# Reviewing nanobody variants against a YCII-related domain-containing protein

The target is a YCII-related domain-containing protein from Candidatus Glassbacteria.

Target sequence: MEKIEYAVILKPARENFIRTITTEESRAVEGHFEYFKMLFEKGALKYAGRCEDGYLGLAILECENEPEARALMAEDPAIASGVFEHTIKAWRTALVVERWS

Starting nanobody, numbered sequentially like the target: EVQLVESGGGLVQPGGSLRLSCAASGFTFSDYLMSWVRQAPGKGLEWVSYILGTGGLTNYADSVKGRFTISRDNSKNTLYLQMNSLRAEDTASYYCARRSEDSDNYDVWGQGTLVTVSS

Folding the sequences together gives this model.
């Protein structure tokens, strides 16, 4: 069964997010990390990272189609609560090393 | 009993390094955002850094960014602050503090550890 890669671009929904994070927002971010870890363990999430300054986060999903990618992201606590905004685009990996770090 | 106990403070020359530790007990450490806050002699409290319960996000005051590193070991219930390139203005009592579950306030504080940076 062939699967397609999708890039997910994540951004905080408001300015100065990292510097001014509230307790409620920090909980959504904790849930987001746990959700991404679960997707990674199941093989649906191939890569996740973020800019050091918090400008954006990038995730690469592998799934059957765009509706599935959108359904997976809709379950992310930070996306569902509106703490993160996201964009999903079909992705074509051109180059990857055998060992990333 | 909920407790935070800091250690690792001392006298150091400018440009030197220290590592502070904060031992937590009496609560589920990994559930809480933790911070370092300092107080220079005769001054008010200055927030230094925070770290989320999982360690997935950290942030620093501009005055320490690039020189200080916050970290945690949830298996040892310990919060750390690695302080490098220390300056005289870093002289302060350093406190670890736990973020409340229900507000943006800190509800548990340690007694502090004194860091003196002097030539």
């Amino acid at each position: 069964m062939e699967k397609i890669e999708y890039a997910v671009i994540l951004k905080p929904a408001r300015e100065n997010f990292i510097r001014t994070i509230t307790t409620e927002e920090s909980r959504a971010v904790e849930g987001h990390f746990e959700y991404f870890k679960m997707l990674f363990e199941k093989g649906a999430l191939k890569y996740a990272g973020r800019c050091e300054d918090g400008y954006l986060g990038l995730a690469i999903l592998e799934c059957e189609n765009e509706p599935e990618a959108r359904a997976l992201m809709a379950e992310d606590p930070a996306i569902a609560s509106g703490v993160f905004e996201h964009t999903i685009k079909a992705w074509r990996t051109a180059l990857v090393v055998e060992r990333w770090s | 009993e909920v407790q935070l106990v800091e250690s690792g403070g001392g006298l150091v020359q400018p440009g030197g390094s220290l590592r502070l530790s904060c031992a937590a007990s009496g609560f589920t450490f990994s559930d809480y955002l933790m911070s370092w806050v300092r107080q220079a002699p005769g001054k008010g409290l200055e927030w230094v850094s925070y770290i989320l319960g999982t360690g997935g996000l950290t942030n620093y005051a501009d005055s320490v960014k690039g020189r200080f590193t916050i970290s945690r070991d949830n298996s040892k219930n310990t919060l750390y602050l690695q302080m490098n390139s220390l300056r005289a203005e870093d002289t302060a009592s350093y406190y670890c503090a736990r973020r409340s579950e229900d507000s943006d306030n800190y509800d548990v504080w340690g007694q502090g550890t004194l860091v003196t940076v002097s030539s």

All structures and effects on binding described here come from computation, not experiment.

## Variant 1

With binder replacements Leu33→Gly, Thr54→Ile and Asn105→Thr, predicted affinity is compromised, and the starting design remains the working design. Thr54 in CDR2 hydrogen-bonds to the target's helical Glu30 through both backbone and side chain. Leu33 in CDR1 grazes target Ile21 and Ser26, while Asn105 in CDR3 has no stable contact. The variant cannot be placed reliably, but losing the threonine hydroxyl is a plausible cost.

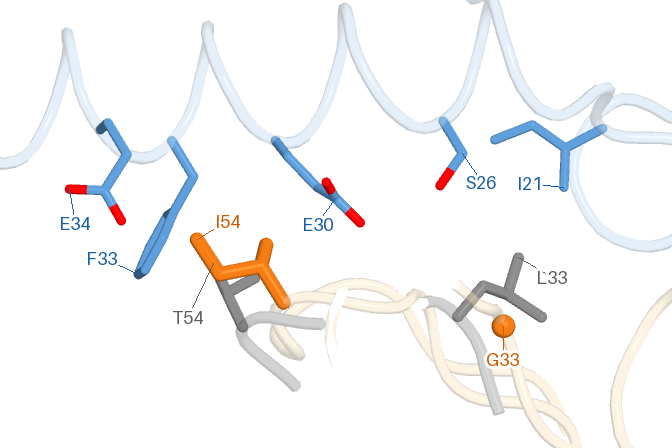
Thr54→Ile and Leu33→Gly near target Ile21, Ser26 and Glu30, with old side chains gray, new ones orange and target residues blue. Throughout, dashed lines are the polar contacts of just the one model drawn; only those that persist from model to model count as bonds in the text.

## Variant 2

The computed verdict on Asp31→Lys, Tyr32→Phe and Gly56→Arg is improved binding, and this becomes the working design. Neither CDR1 position contacts the target steadily, before or after. In CDR2, Gly56 only brushes target Phe33 and Arg50, whereas Arg56 lies against the Phe33 ring and hydrogen-bonds to Arg50 through its own backbone. These contacts may explain the gain, though no replacement is tested alone.

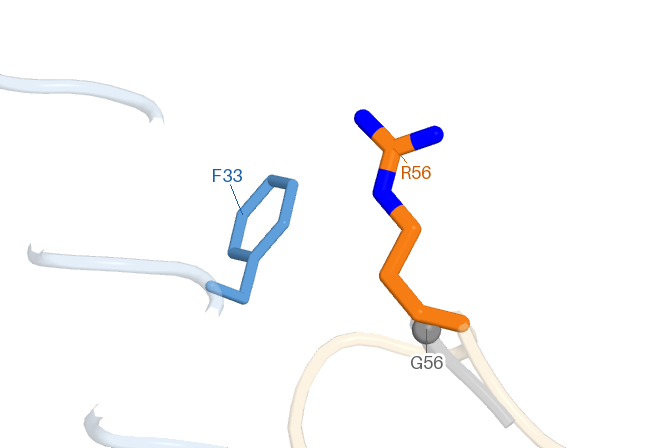
Gly56→Arg beside target Phe33.

## Variant 3

Asp104→Leu is predicted to destabilize the complex greatly and is dropped. This CDR3 aspartate rests against target Thr22 and hydrogen-bonds to the backbone of Thr23. Leucine's side chain cannot accept that bond, and the variant finds no dependable binding position. A polar group probably suits this spot, where a target loop enters a helix.

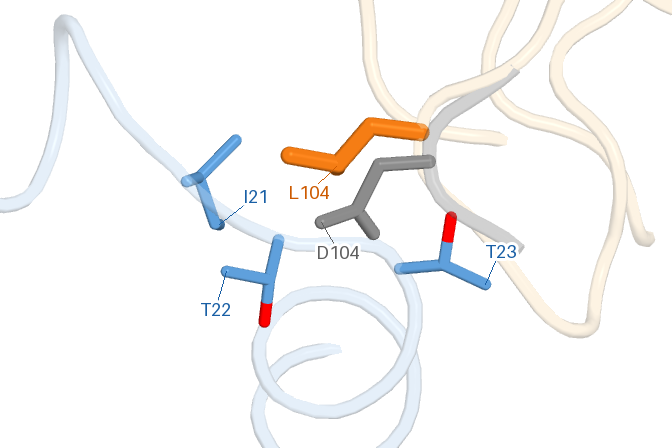
Asp104→Leu overlaid on the earlier design's pose, with target Ile21, Thr22 and Thr23.

## Variant 4

After Leu33→Lys, Tyr50→Ile and Leu52→Lys, expected affinity is much lower, so the working design stands. In CDR2, Tyr50 covers target Ile18 and Ile21 and hydrogen-bonds to the Ile18 backbone, while Leu52 sits against target Ser26, Val29 and Glu30. Binder Leu33 lies at the edge of this patch. The new arrangement is uncertain, but removing the ring and adding charges probably suits this largely nonpolar surface poorly.

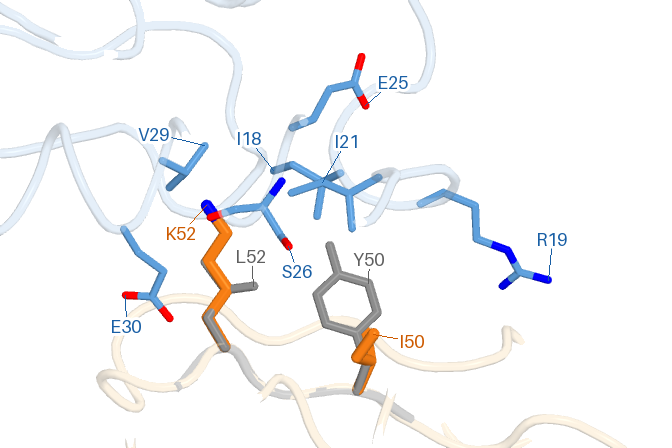
Tyr50→Ile and Leu52→Lys overlaid on the earlier design's pose, with target Ile18, Ile21, Ser26, Val29 and Glu30.

## Variant 5

Tyr50→Glu, Thr54→Phe and Arg99→Leu severely compromise predicted affinity and are set aside. The original side chains all form hydrogen bonds to the target: Tyr50 to the Ile18 backbone, Thr54 to Glu30, and CDR3's Arg99 to Thr23 and the Ile21 backbone. None of the new side chains is a donor, and glutamate would bring charge to the target's isoleucines. No credible complex emerges, and the blame cannot be divided.

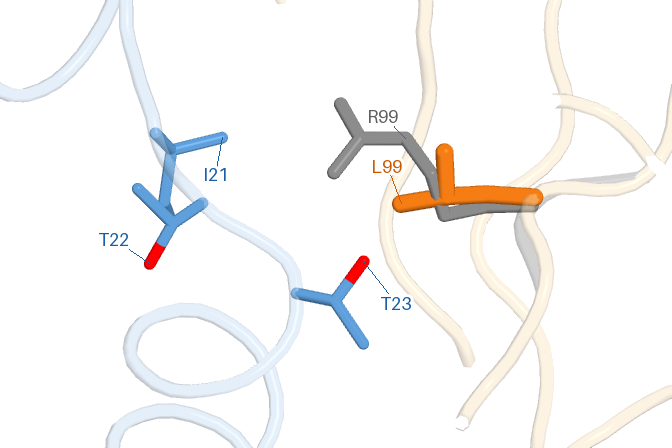
Arg99→Leu overlaid on the earlier design's pose, with target Ile21, Thr22 and Thr23.

## Variant 6

For Leu52→Phe, the modelled verdict is greatly improved binding, making this the working design. Phenylalanine keeps leucine's contacts with target Ser26, Val29 and Glu30 and also reaches Ile21. The broader ring appears to fill the space between the target's loop and helix more completely. This replacement earns the credit alone, even though binder Arg56 loses its contact with target Phe33.

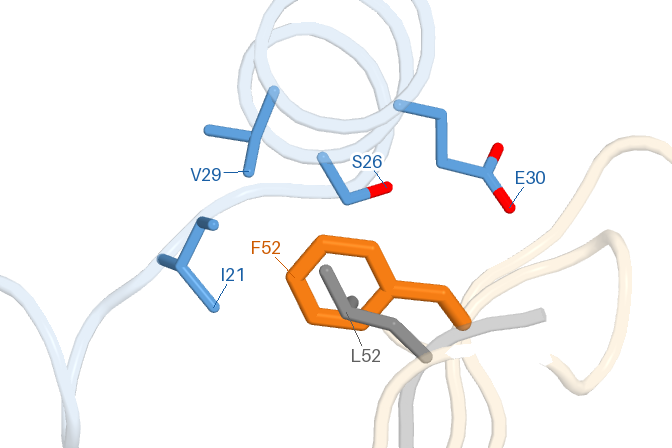
Leu52→Phe among target Ile21, Ser26, Val29 and Glu30.

## Variant 7

The computed outcome of Leu33→Gly, Tyr50→Arg and Arg56→Ser is a strongly destabilized complex, and none is kept. In the working design, Leu33 now meets target Ser26 and hydrogen-bonds through its backbone to Thr23, Arg56 forms a salt bridge with target Glu34, and Tyr50 still covers the isoleucines. The variant has no trustworthy placement. Stripping the leucine and tyrosine from beside Phe52 may dismantle the nonpolar center.

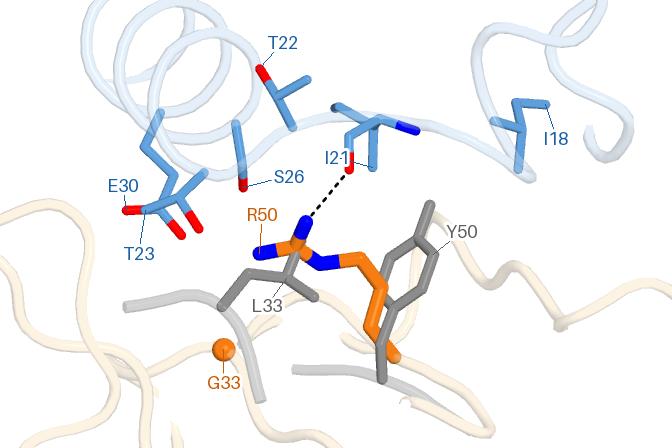
Tyr50→Arg and Leu33→Gly near target Ile18, Ile21, Thr23 and Ser26.

## Variant 8

After Arg56→Tyr, Ser100→Tyr and Glu101→Lys, predicted affinity is far lower, and the working design is retained. In CDR3, the backbones of Ser100 and Glu101 hydrogen-bond to target Thr22, Thr23 and Glu24, and the glutamate pairs with target Arg27. Lysine would turn that attraction into repulsion, tyrosine at 100 might crowd the loop, and tyrosine at 56 cannot keep the Glu34 salt bridge. These remain inferences, since the variant's position is unresolved.

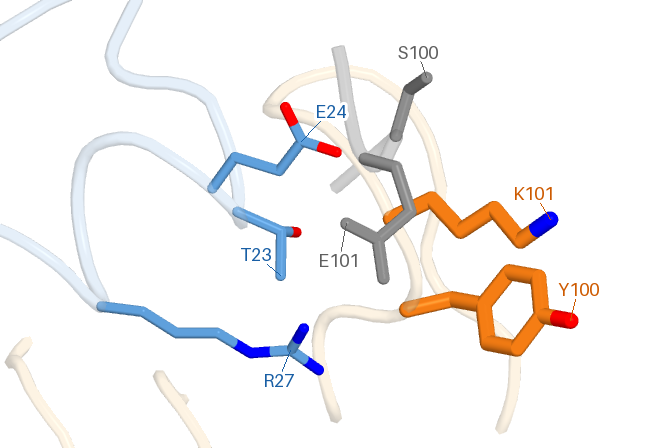
Glu101→Lys and Ser100→Tyr near target Thr23, Glu24 and Arg27.

## Variant 9

With Asp104→Val, modelled affinity is badly compromised, so aspartate stays. It now lies against target Thr20, as does valine, while binder Leu33 loses contact with target Ser26. These small differences do not explain so large a drop. Together with the leucine result, however, the drop suggests that position 104 tolerates aliphatic side chains poorly.

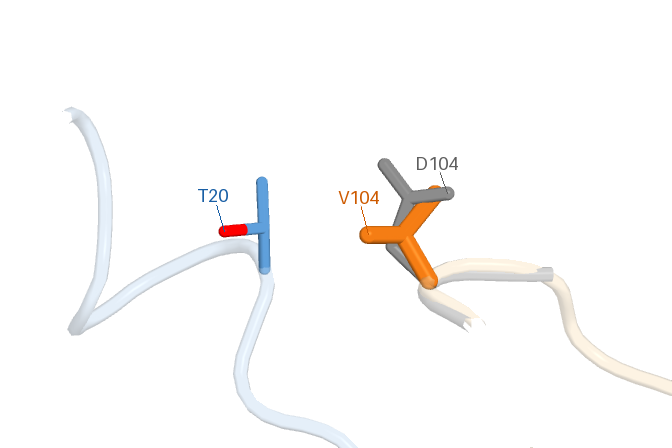
Asp104→Val beside target Thr20.

## Variant 10

The predicted verdict on Phe32→Leu is essentially unchanged binding, and Phe32 is kept. Both side chains rest on target Thr23, so this CDR1 contact seems not to require a ring. Elsewhere, binder Leu33 gains packing on target Thr23, Leu57 meets target Val29, and Arg56 approaches the similarly charged target Lys37, with no clear net effect.

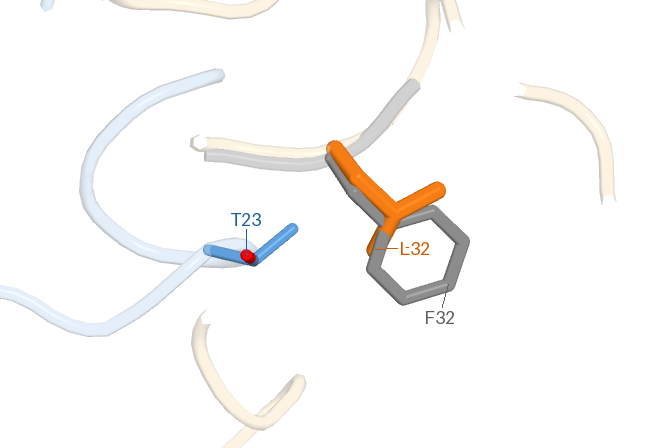
Phe32→Leu beside target Thr23.

## Variant 11

Thr54→Ser, Leu57→Phe and Asn59→Tyr are predicted to stabilize the complex, giving a new working design. Serine gives up packing on target Glu30 but preserves the hydrogen bonds. Leu57 and Asn59 only skim the target, whereas Phe57 settles on its Phe33 and Tyr59 on its Ile18. Binder Gly53 gains a backbone hydrogen bond to Glu30, and Arg56 gains a Glu30 salt bridge and packing on Phe33. Wider coverage of nonpolar surface is a likely contributor, though the replacements are not separated.

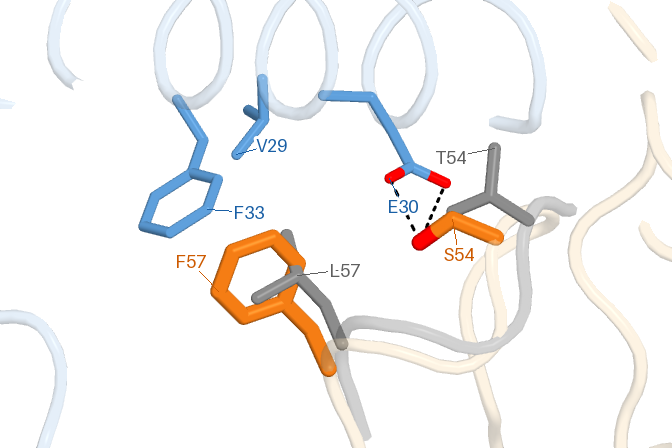
Thr54→Ser and Leu57→Phe near target Val29, Glu30 and Phe33.

## Variant 12

After Phe32→Tyr, Ser54→Thr and Arg56→Gly, expected affinity is about the same, and the working design stays. Tyr32 keeps the contact with target Thr23. Thr54 keeps the Glu30 hydrogen bonds and, along with Phe57, adds packing there. Glycine forfeits the salt bridges to target Glu30 and Glu34 and the Phe33 contact, but also removes a positive charge near Lys37. Either the changes offset each other or Arg56 contributes less than its contacts suggest.

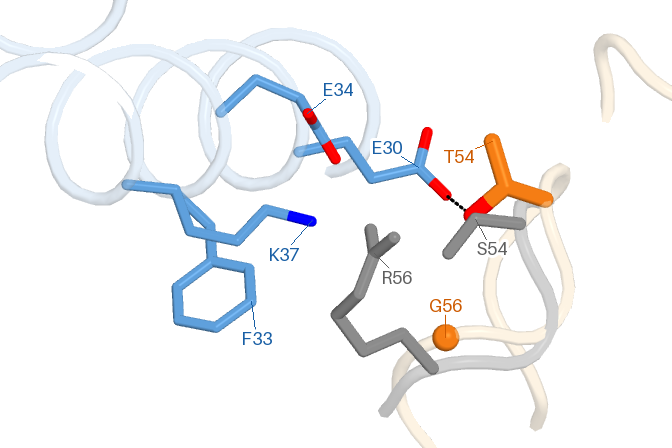
Arg56→Gly and Ser54→Thr near target Glu30, Phe33, Glu34 and Lys37.

## Variant 13

For Lys31→Arg, Tyr59→Trp and Arg99→Phe, computed affinity is heavily compromised, and none is carried forward. Arg31 keeps its backbone hydrogen bond to target Arg27 but brings like charges together. Trp59 extends its contact from target Ile18 to Arg19. Phe99 lies against target Thr22 and Thr23, yet lacks arginine's hydrogen bonds to the Arg19 and Ile21 backbone.

Binder Ser100 and Glu101 also lose backbone bonds to Thr23 and Thr22, and Phe32 leaves Thr23, although Leu33 gains packing. The weakened CDR3 network is a plausible cause, with repulsion perhaps adding to it.

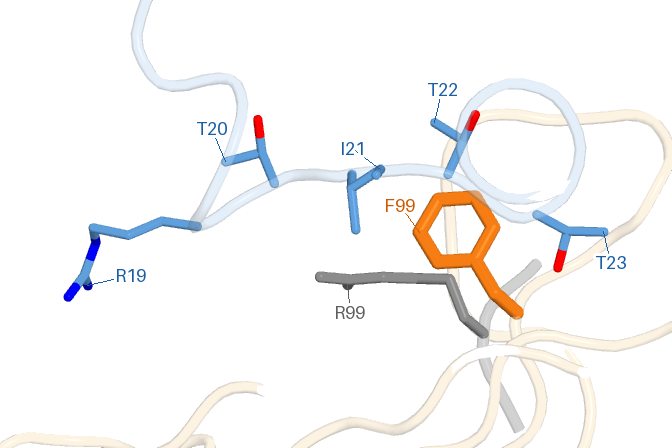
Arg99→Phe beside the target stretch from Arg19 to Thr23.

## Variant 14

The modelled verdict on Arg56→Val, Phe57→Leu and Ser103→Gln is little change in binding, so the working design holds. Val56 loses the salt bridges and the repulsion from target Lys37 but still meets target Phe33. Leu57 contacts both Phe33 and Glu30, and position 103 in CDR3 only grazes target Thr22 either way.

Elsewhere, Tyr59 reaches target Arg50, Gly53 loses its Glu30 bond, and Arg99 trades a backbone partner, Arg19 for Thr20. The edge around target Phe33 appears to accept varied side chains.

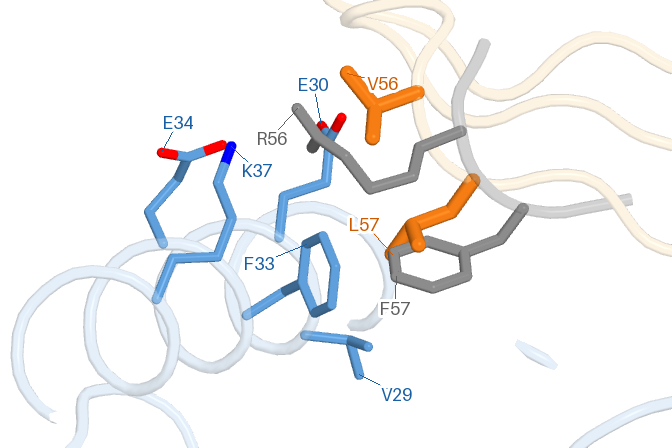
Arg56→Val and Phe57→Leu near target Glu30, Phe33, Glu34 and Lys37.

## Variant 15

The predicted outcome of Ser54→Ile, Arg56→Gly and Tyr59→Asn is a less stable complex, and the variant is dropped. Ile54 keeps the backbone bond to target Glu30 and, like Phe57, now packs against it, but the hydroxyl's bond is gone. Gly56 has no lasting contact, and Asn59 hardly reaches target Ile18. Because variant 12 tolerates Gly56, the missing hydroxyl and the missing ring are the likelier causes.

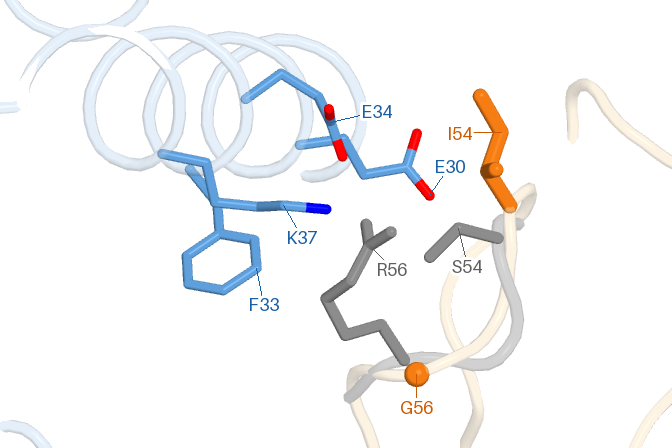
Arg56→Gly and Ser54→Ile near target Glu30, Phe33, Glu34 and Lys37.

## Variant 16

After Tyr50→Phe, Gly53→Arg and Tyr59→Asn, computed affinity is much lower, and the working design is unchanged. Phe50 still covers target Ile18 and Ile21 but cannot hydrogen-bond to the Ile18 backbone, while Asn59 again gives up most of its Ile18 contact. Arg53 exchanges glycine's backbone bond to target Glu30 for a salt bridge and presses against the positively charged target Arg27. Arg56 loses its own Glu30 bridge as Phe57 gains packing there. Any of the replacements could contribute to the loss.

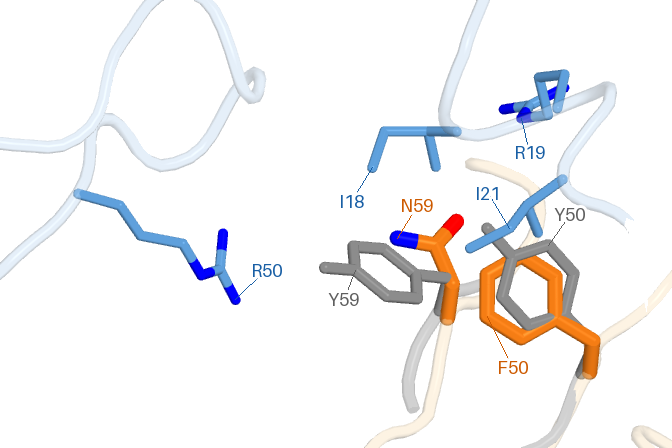
Tyr50→Phe and Tyr59→Asn near target Ile18, Arg19, Ile21 and Arg50.

## The final design and what the target favors

Variant 11 is the best design overall, with a confidently modelled interface and far better predicted binding than the start. It carries Asp31→Lys, Tyr32→Phe, Leu52→Phe, Thr54→Ser, Gly56→Arg, Leu57→Phe and Asn59→Tyr.

Final sequence: EVQLVESGGGLVQPGGSLRLSCAASGFTFSKFLMSWVRQAPGKGLEWVSYIFGSGRFTYYADSVKGRFTISRDNSKNTLYLQMNSLRAEDTASYYCARRSEDSDNYDVWGQGTLVTVSS

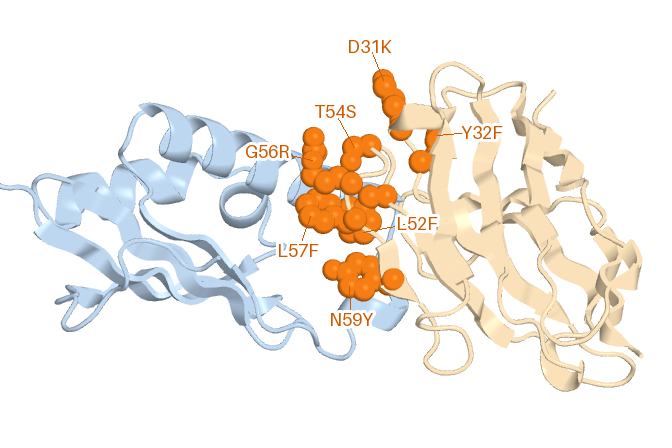
The final complex, with the target pale blue, the binder pale orange and side chains that differ from the start as orange spheres.

The predictions favor aromatic coverage of the target's Ile18, Ile21 and Val29. Binder Phe52 has the clearest support, since its gain is isolated. Tyr50, which adds a hydrogen bond to the target backbone, Tyr59 and the neighboring Leu33 also look worth keeping, although their evidence comes from combined replacements.

Around this center, the predictions favor serine or threonine at 54 and glycine at 53, facing target Glu30. In CDR3 they favor Arg99 bonding to the target's loop backbone, a small residue at 100, Glu101 opposite target Arg27, and aspartate at 104. Positions 32, 56, 57 and 103 appear more permissive.

The clearest thing to avoid is an aliphatic side chain at 104. Less directly, the predictions disfavor charge in the nonpolar center, added positive charge near target Arg27, and trading the hydrogen-bonding side chains at 50, 54 or 99 for purely nonpolar ones.